# Substitutions in a nanobody against a nucleotidyltransferase domain protein

The target was a nucleotidyltransferase domain protein from the Bacteroidota/Chlorobiota group. Its site spanned two strands and the helices and loops around them.

Target sequence: MCLKQANKVKMSEETINKIRKFFKDKPVIKAYLFGSYARNQHDEKSDIDILVELDYSQKVGIEYIRMQIDLEELLNTKVDLVSAGGLSKYVKPYIDKDKVLIYERYN

Starting nanobody (VHH): QVQLQESGGGLVQPGGSLRLSCAASGFTFLILSERWYRQAPGEEREFVAFISVIGGFTNYADSVKGRFTISRDNGKNTLYLQMNSLKPEDTAVYFCVAKDFFGRFSWGQGTQVTVSS

This is the structural model for those sequences.
């Protein structure tokens, strides 16, 4: 999968690269933007909504909570970090329609 | 698409406790996370507490840490704020706020909390 979809959001390339670098040493296989940033409906104070596919072959537990805290510090804004495995069957189609891939391990 | 109704506000003495409730209706399955904000007269709205629906992650403003607890009953789609050790500085209108998976915010009408002797 190519990461070319990330340039369709109005998030700066610098910020996207910060997020990509952040995830490289985390138990994350893929990460996507969703919500207002994926729909180009954000403003300066909008939360950043990130969906992650977690690598459960590693110990994820505390790392998941730490990732949310660390991302908020890195990006100096509120971050909603959501695991893909936590999406209900009722929500998943809405997210899948709008999500934009920003990080993929091994790509 | 989500409607929110707060309740549980009132007058309480310093050091007292109060529990706010916020009932959600409508397309509640779309709620990603919920928050409490407050606004004192003549001031801007101030973040109080946050809870994610998935995973249960919580976060608090420094001014309320250790005194306030946010929680959610997913079966009832009801958000709570347990407020202990209340101070006059906690006097404000408290708003519950829901964020959906589209990044849209829904606000309740607010409930007054007054901490005074």
């Amino acid at each position: 999968m190519c990461l070319k979809q990330a340039n369709k959001v109005k998030m700066s390339e610098e910020t996207i690269n910060k997020i990509r670098k952040f995830f490289k040493d985390k138990p994350v296989i893929k990460a996507y933007l969703f919500g207002s940033y994926a729909r180009n409906q954000h403003d300066e104070k909008s939360d950043i909504d990130i969906l992650v596919e977690l690598d459960y072959s590693q110990k994820v537990g505390i790392e998941y909570i730490r990732m949310q805290i660390d991302l908020e510090e890195l990006l100096n804004t509120k971050v909603d970090l959501v695991s893909a495995g936590g999406l209900s069957k009722y929500v998943k189609p809405y997210i899948d329609k709008d999500k934009v891939l920003i990080y993929e391990r091994y790509n | 698409q989500v409607q929110l109704q707060e309740s549980g506000g009132g007058l309480v003495q310093p050091g007292g406790s109060l529990r706010l409730s916020c009932a959600a209706s409508g397309f509640t399955f779309l709620i990603l996370s919920e928050r409490w904000y407050r606004q004192a007269p003549g001031e801007e709205r101030e973040f109080v507490a946050f809870i994610s629906v998935i995973g249960g992650f919580t976060n608090y403003a420094d001014s309320v840490k250790g005194r306030f607890t946010i929680s959610r009953d997913n079966g009832k789609n009801t958000l709570y704020l347990q407020m202990n050790s209340l101070k006059p500085e906690d006097t404000a209108v408290y708003f519950c706020v829901a964020k959906d998976f589209f990044g849209r915010f829904s606000w309740g009408q607010g409930t007054q909390v007054t901490v005074s002797s």

All structures and binding effects described here were computed, not measured. Residues are numbered sequentially along each chain, without an antibody numbering scheme. Each step altered the nanobody that was the best design so far, and only improvements were carried forward.

## Step 1: F101R

In CDR3, F101 lay against target F34, L87, V91 and I95. In comparison to the starting design, the binder carrying F101R showed a predicted loss of affinity. No reliable complex emerged, probably because this hydrophobic patch offered nothing to compensate for burying a charge.

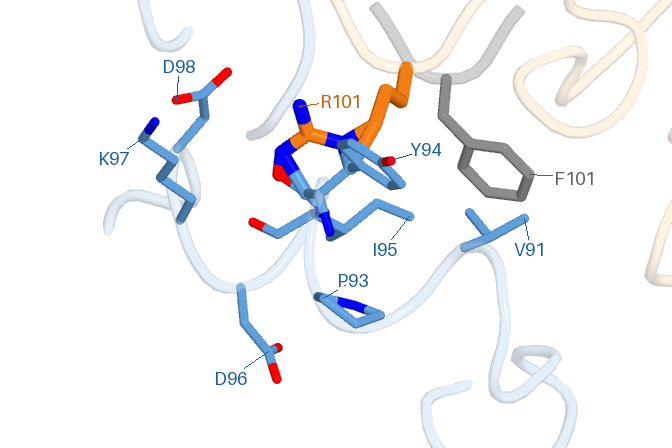
F101R near target V91, Y94, I95 and D98, with the old side chain gray, the new one orange and target residues blue. In every panel, a dashed line is a polar contact in that particular model; the description keeps to bonds found in a majority of the models.

## Step 2: F101Y

F101Y added a hydroxyl to the ring facing the same patch. This variant was predicted to bind about as well as the starting design. Tyrosine preserved the ring's contacts, and binder N59 gained a hydrogen bond to target E72. The patch appeared to tolerate the hydroxyl without rewarding it, and F101 stayed.

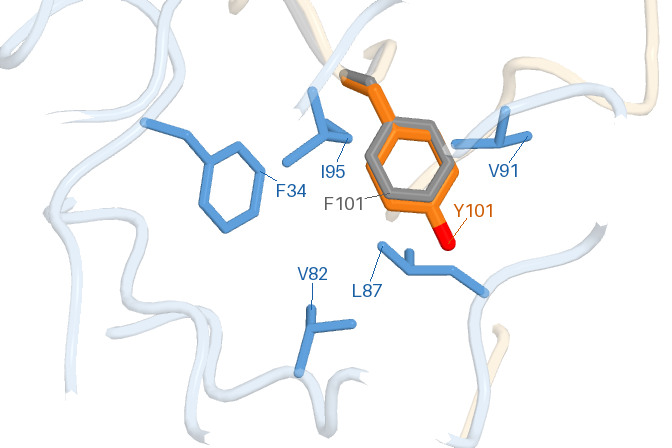
F101Y with target F34, V82, L87, V91 and I95.

## Step 3: F50Y

F50, in CDR2, rested against target D80. With F50Y, modelled target engagement improved over the starting design. Tyrosine kept that contact and formed hydrogen bonds to target Q68 and D80, so its hydroxyl probably satisfied polar groups that phenylalanine could not. F50Y was carried forward.

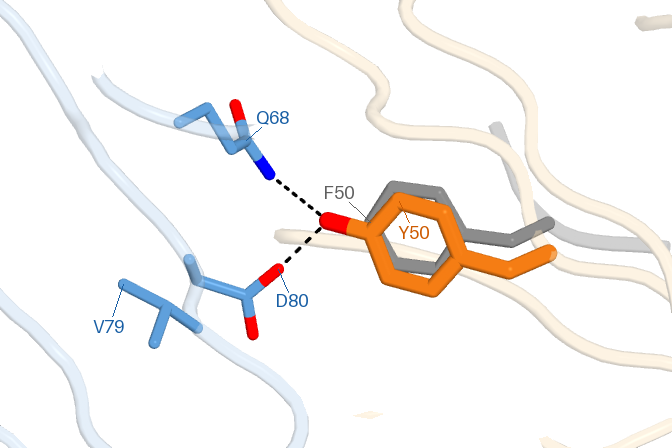
F50Y with target Q68, V79 and D80.

## Step 4: S33D

S33, in CDR1, was hydrogen-bonded to target D80. Relative to the best design so far, the binder carrying S33D lost predicted affinity, and it could not be placed with confidence. Replacing a hydrogen-bond donor with a carboxylate probably set two negative charges against each other.

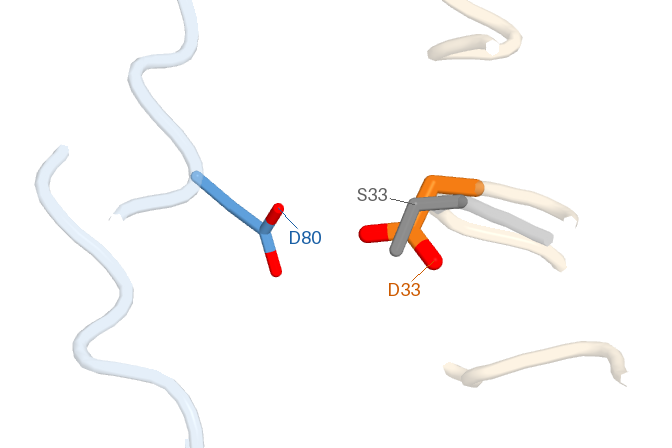
S33D beside target D80.

## Step 5: F102M

In CDR3, F102 contacted target R39 and Y94. The F102M variant was essentially no different from the best design so far in predicted binding. Methionine still lay against Y94, and its backbone formed a hydrogen bond to R39, suggesting that a ring was dispensable here. The substitution was not kept.

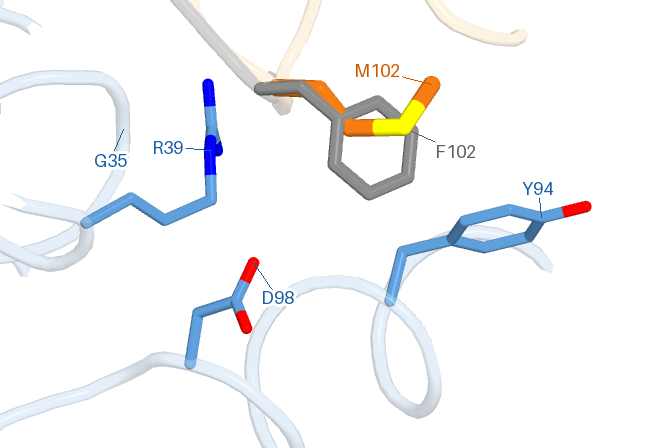
F102M with target G35, R39, Y94 and D98.

## Step 6: L32H

L32, in CDR1, sat against target F34 and D80. L32H reduced computed engagement relative to the best design so far and left the binding arrangement uncertain. A rigid, polar imidazole may have fitted this space less well than the branched leucine.

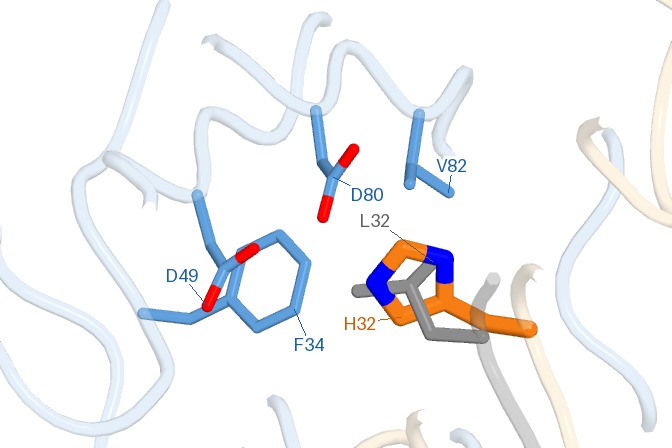
L32H with target F34, D49, D80 and V82.

## Step 7: F102L

F102L placed a branched aliphatic side chain where the ring had met target R39 and Y94. Compared with the best design so far, this binder showed little change in predicted affinity. Like methionine, leucine touched Y94 and bonded to R39 through its backbone. Nonpolar bulk seemed sufficient, and F102 remained.

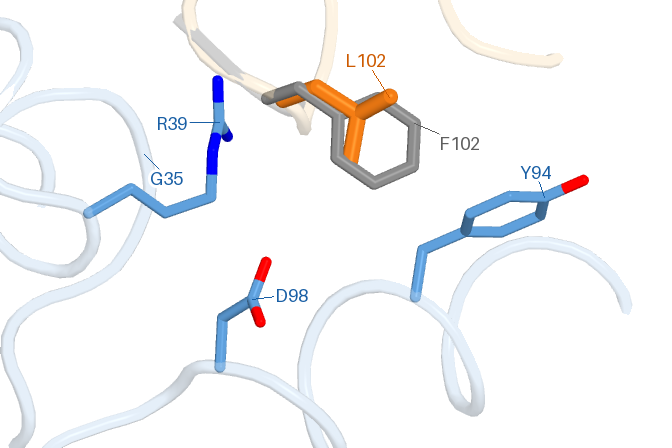
F102L with target G35, R39, Y94 and D98.

## Step 8: F57D

In CDR2, F57 lay on the target helix bearing Q68 and I69. The F57D variant was predicted to be a far weaker binder than the best design so far, and no dependable complex was obtained. Aspartate removed the broad ring surface and probably also brought negative charge close to target E72.

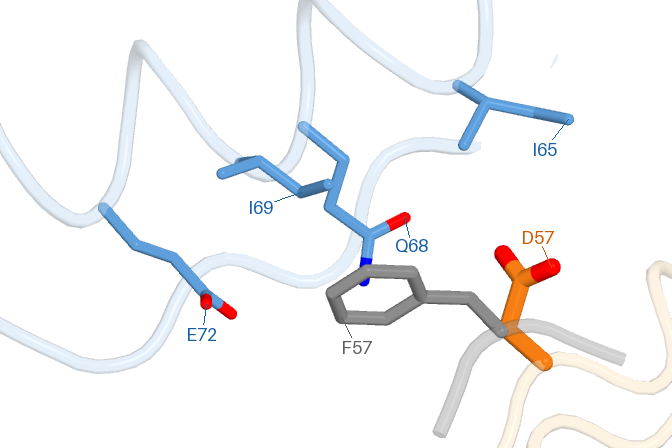
F57D with target I65, Q68, I69 and E72.

## Step 9: L30W and G55N

Neither L30 in CDR1 nor G55 in CDR2 held a consistent target contact in the best design so far. Together, L30W and G55N improved modelled engagement, and both were carried forward.

W30 reached target V91 and Y94, while N55 lay against target Y64 and I65 and formed a hydrogen bond to Q68. Binder F57 also gained contact with I65. Both larger side chains plausibly filled unused space, but their contributions could not be separated.

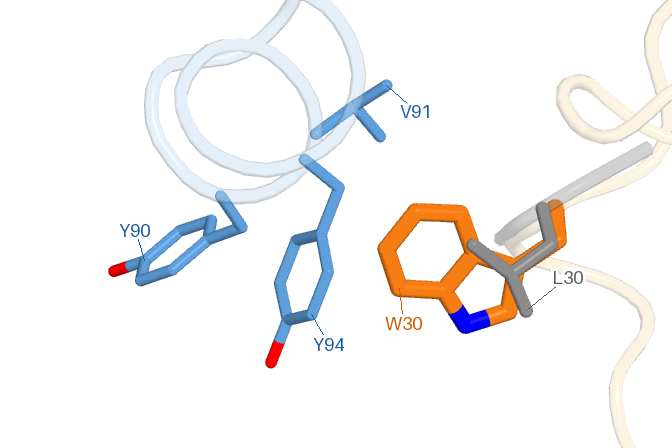
L30W with target Y90, V91 and Y94.

## Step 10: L32F

L32F enlarged the side chain that met target F34 and D80. Against the best design so far, the binder carrying it showed a predicted loss of affinity. Phenylalanine kept those contacts and reached target V82, but binder S33 lost its hydrogen bond to D80. Taken with L32H, this suggested that a ring fitted poorly here and could disturb its neighbor.

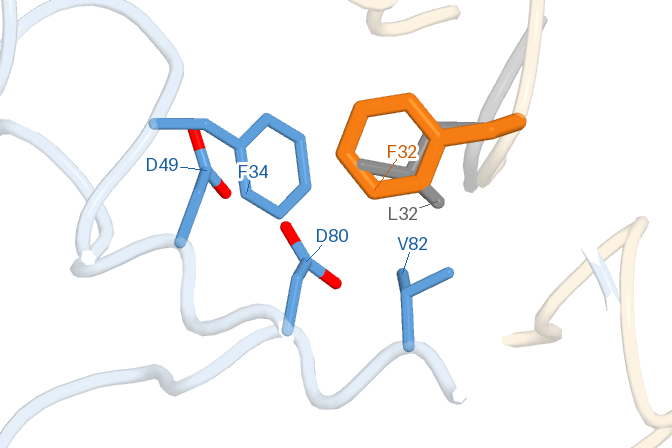
L32F with target F34, D49, D80 and V82.

## Step 11: I54V

I54, in CDR2, had no persistent contact with the target at this stage. The I54V variant was predicted to be a stronger binder than the best design so far and was carried forward. Valine only grazed target L81 and V82, so the contacts did not explain the gain.

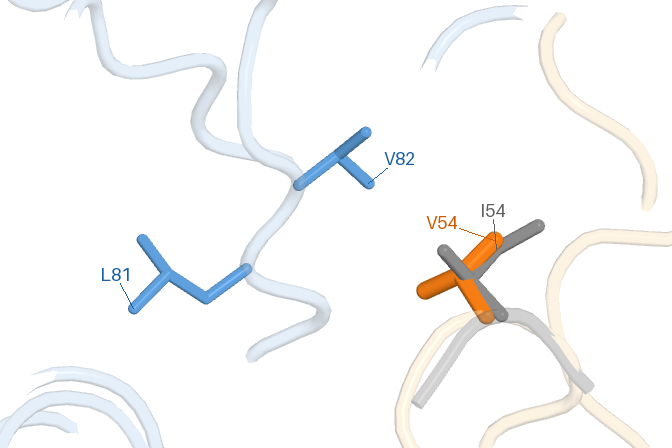
I54V near target L81 and V82.

## Step 12: K99R

K99, in CDR3, lay against target D47 and formed salt bridges with D47, D49 and D80. With K99R, computed engagement fell below that of the best design so far.

Arginine retained the salt bridges and added a hydrogen bond to the D47 backbone. However, binder Y50 no longer rested on target D80, and binder N59 lost its hydrogen bond to target E72. The bulkier guanidinium group may have shifted the rest of the interface.

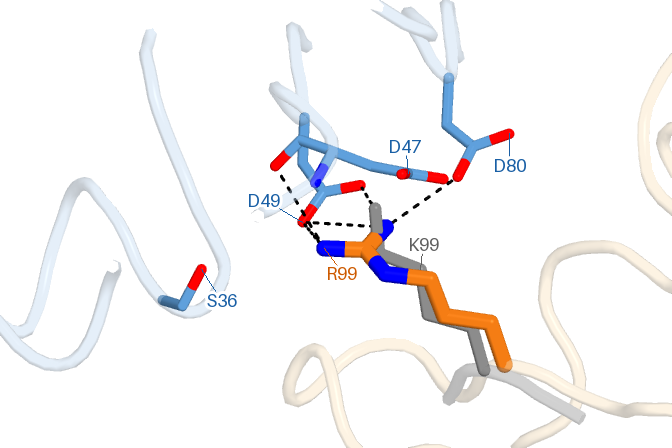
K99R with target S36, D47, D49 and D80.

## Step 13: F102L

F102L was tried again in the updated binder, where F102 still met target R39 and Y94. Predicted affinity was about the same as for the best design so far. Leucine now only brushed target G35, S36, R39 and Y94, suggesting that close packing here mattered little. F102 was retained.

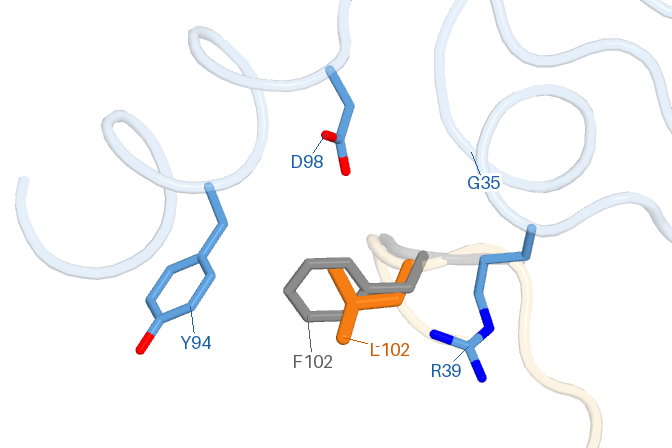
F102L near target G35, R39, Y94 and D98.

## Step 14: N59D

N59, in CDR2, formed a hydrogen bond to target E72. The N59D variant was comparable to the best design so far in predicted binding. Aspartate made a salt bridge with target K78 but sat near the negatively charged E72, so attraction and repulsion may have cancelled. N59 stayed.

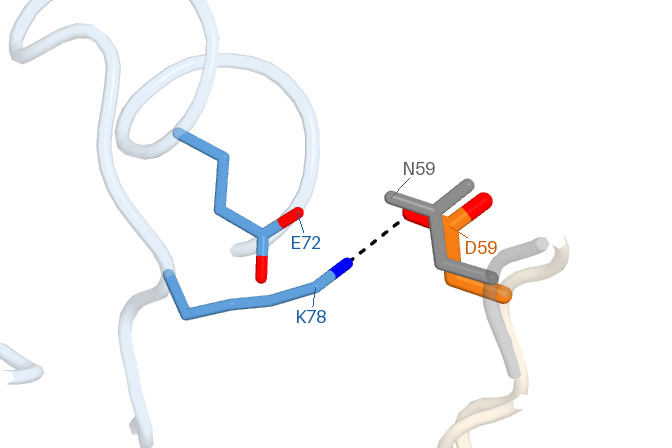
N59D with target E72 and K78.

## Step 15: S33E and N55D

Binder S33 was hydrogen-bonded to target D80, while binder N55 touched target Y64 and I65 and bonded to Q68. Combining S33E and N55D sharply reduced modelled engagement relative to the best design so far, and no credible complex was found.

Glutamate probably repelled D80, as aspartate appeared to in step 4, and N55D removed an amide donor. Neither substitution could be assigned the loss alone.

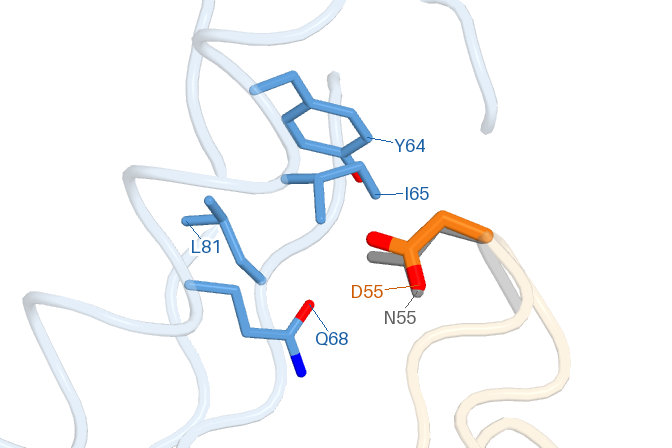
N55D, with the variant laid onto the earlier design's pose, beside target Y64, I65, Q68 and L81.

## Step 16: R35I

R35, in CDR1, formed salt bridges with target D47 and D80. In comparison to the best design so far, the binder carrying R35I showed a large predicted loss of affinity, and its position on the target became uncertain. Isoleucine could offer neither charge nor hydrogen bonds, probably leaving the aspartates poorly compensated.

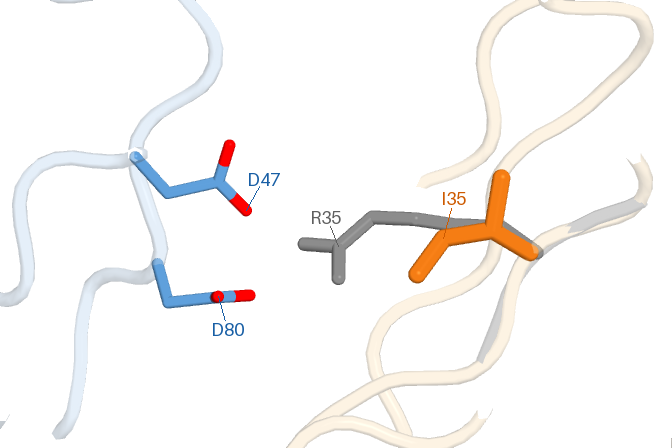
R35I, with the variant laid onto the earlier design's pose, beside target D47 and D80.

## Step 17: F57Y

F57Y added a hydroxyl to the ring lying on target Q68 and I69. The variant was predicted to bind more strongly than the best design so far and was carried forward.

Y57 extended across target I65, Q68, I69 and E72 and formed a hydrogen bond to E72. Binder N59 switched its hydrogen bond from E72 to target K78, which binder Y50 now touched as well. Unlike aspartate, tyrosine preserved the ring and gave E72 a donor, which probably accounted for the gain.

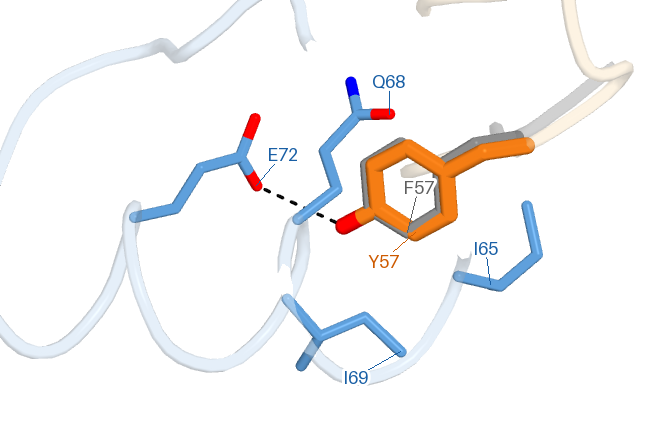
F57Y with target I65, Q68, I69 and E72.

## Step 18: F101S

Binder F101 now contacted target F34, V82, L87, V91 and I95. With F101S, computed engagement dropped far below that of the best design so far.

Serine reached only I95. Although binder L32 gained contact with target V82, binder N55 and N59 lost their hydrogen bonds to the target's L81 backbone and K78, respectively. Together with the arginine and tyrosine results, this suggested that a large, uncharged ring anchored the binder here.

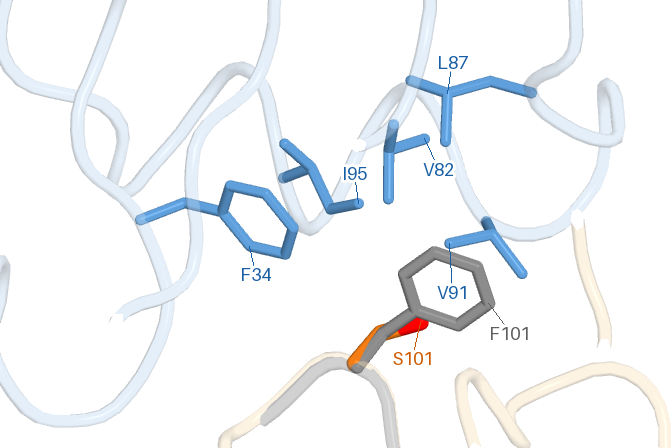
F101S with target F34, V82, L87, V91 and I95.

## Step 19: F105E

F105, in CDR3, made only a glancing contact with target D47. Compared with the best design so far, the binder carrying F105E lost predicted affinity. Glutamate found no stable target partner, binder R35 lost its salt bridge to target D80, and binder N59 lost its bond to target K78. Negative charge near the acidic cluster may have unsettled the interface.

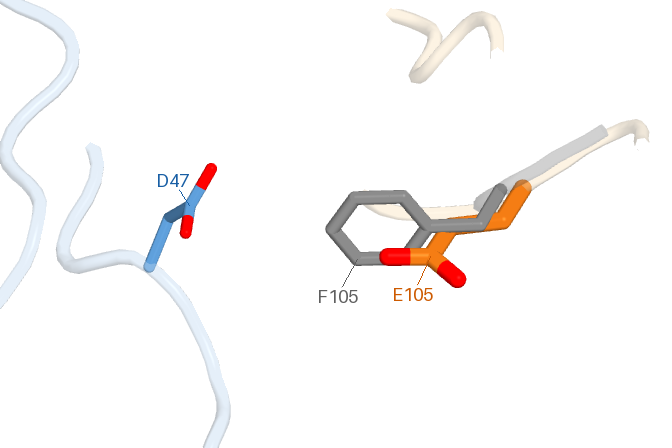
F105E near target D47.

## The resulting design

The best design overall came from step 17 and carried L30W, F50Y, I54V, G55N and F57Y. It was predicted to bind far better than the starting nanobody, although confidence in its modelled interface was moderate.

Final sequence: QVQLQESGGGLVQPGGSLRLSCAASGFTFWILSERWYRQAPGEEREFVAYISVVNGYTNYADSVKGRFTISRDNGKNTLYLQMNSLKPEDTAVYFCVAKDFFGRFSWGQGTQVTVSS

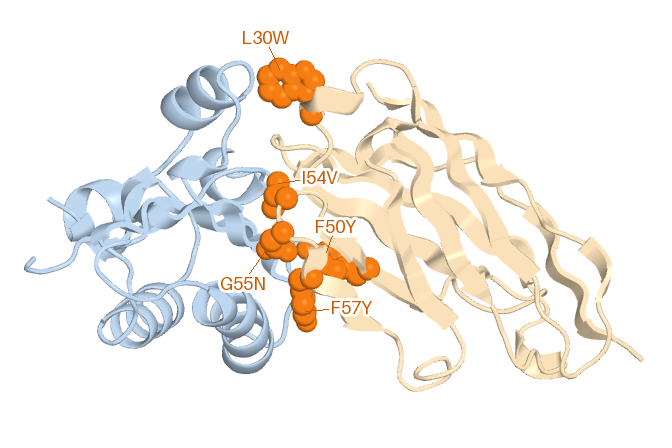
The whole final complex, with the target pale blue, the binder pale orange and side chains that differ from the start shown as orange spheres.

## What the target wants from a binder

At the target's acidic cluster of D47, D49 and D80, the predictions favored positive charge and hydrogen-bond donors. Binder R35 and K99 supplied the salt bridges, with lysine preferred to arginine at 99, while S33 and Y50 bonded to D80. Leucine suited the neighboring position 32 better than either ring tested.

On the hydrophobic patch of target F34, V82, L87, V91 and I95, they favored phenylalanine or tyrosine at binder position 101. Along the target helix from Y64 to E72, they favored tyrosine at 57, combining a broad surface with a donor. W30 beside target Y94 and N55 beside target Q68 helped as a pair, and V54 helped for no evident reason. Position 102 accepted phenylalanine, methionine or leucine, and position 59 accepted asparagine or aspartate.

The predictions argued against acidic residues at binder positions 33, 57 and 105, against removing the charge at 35, and against arginine or serine at 101. They also disfavored extra bulk at 32 and 99, where new local contacts came with losses elsewhere in the interface.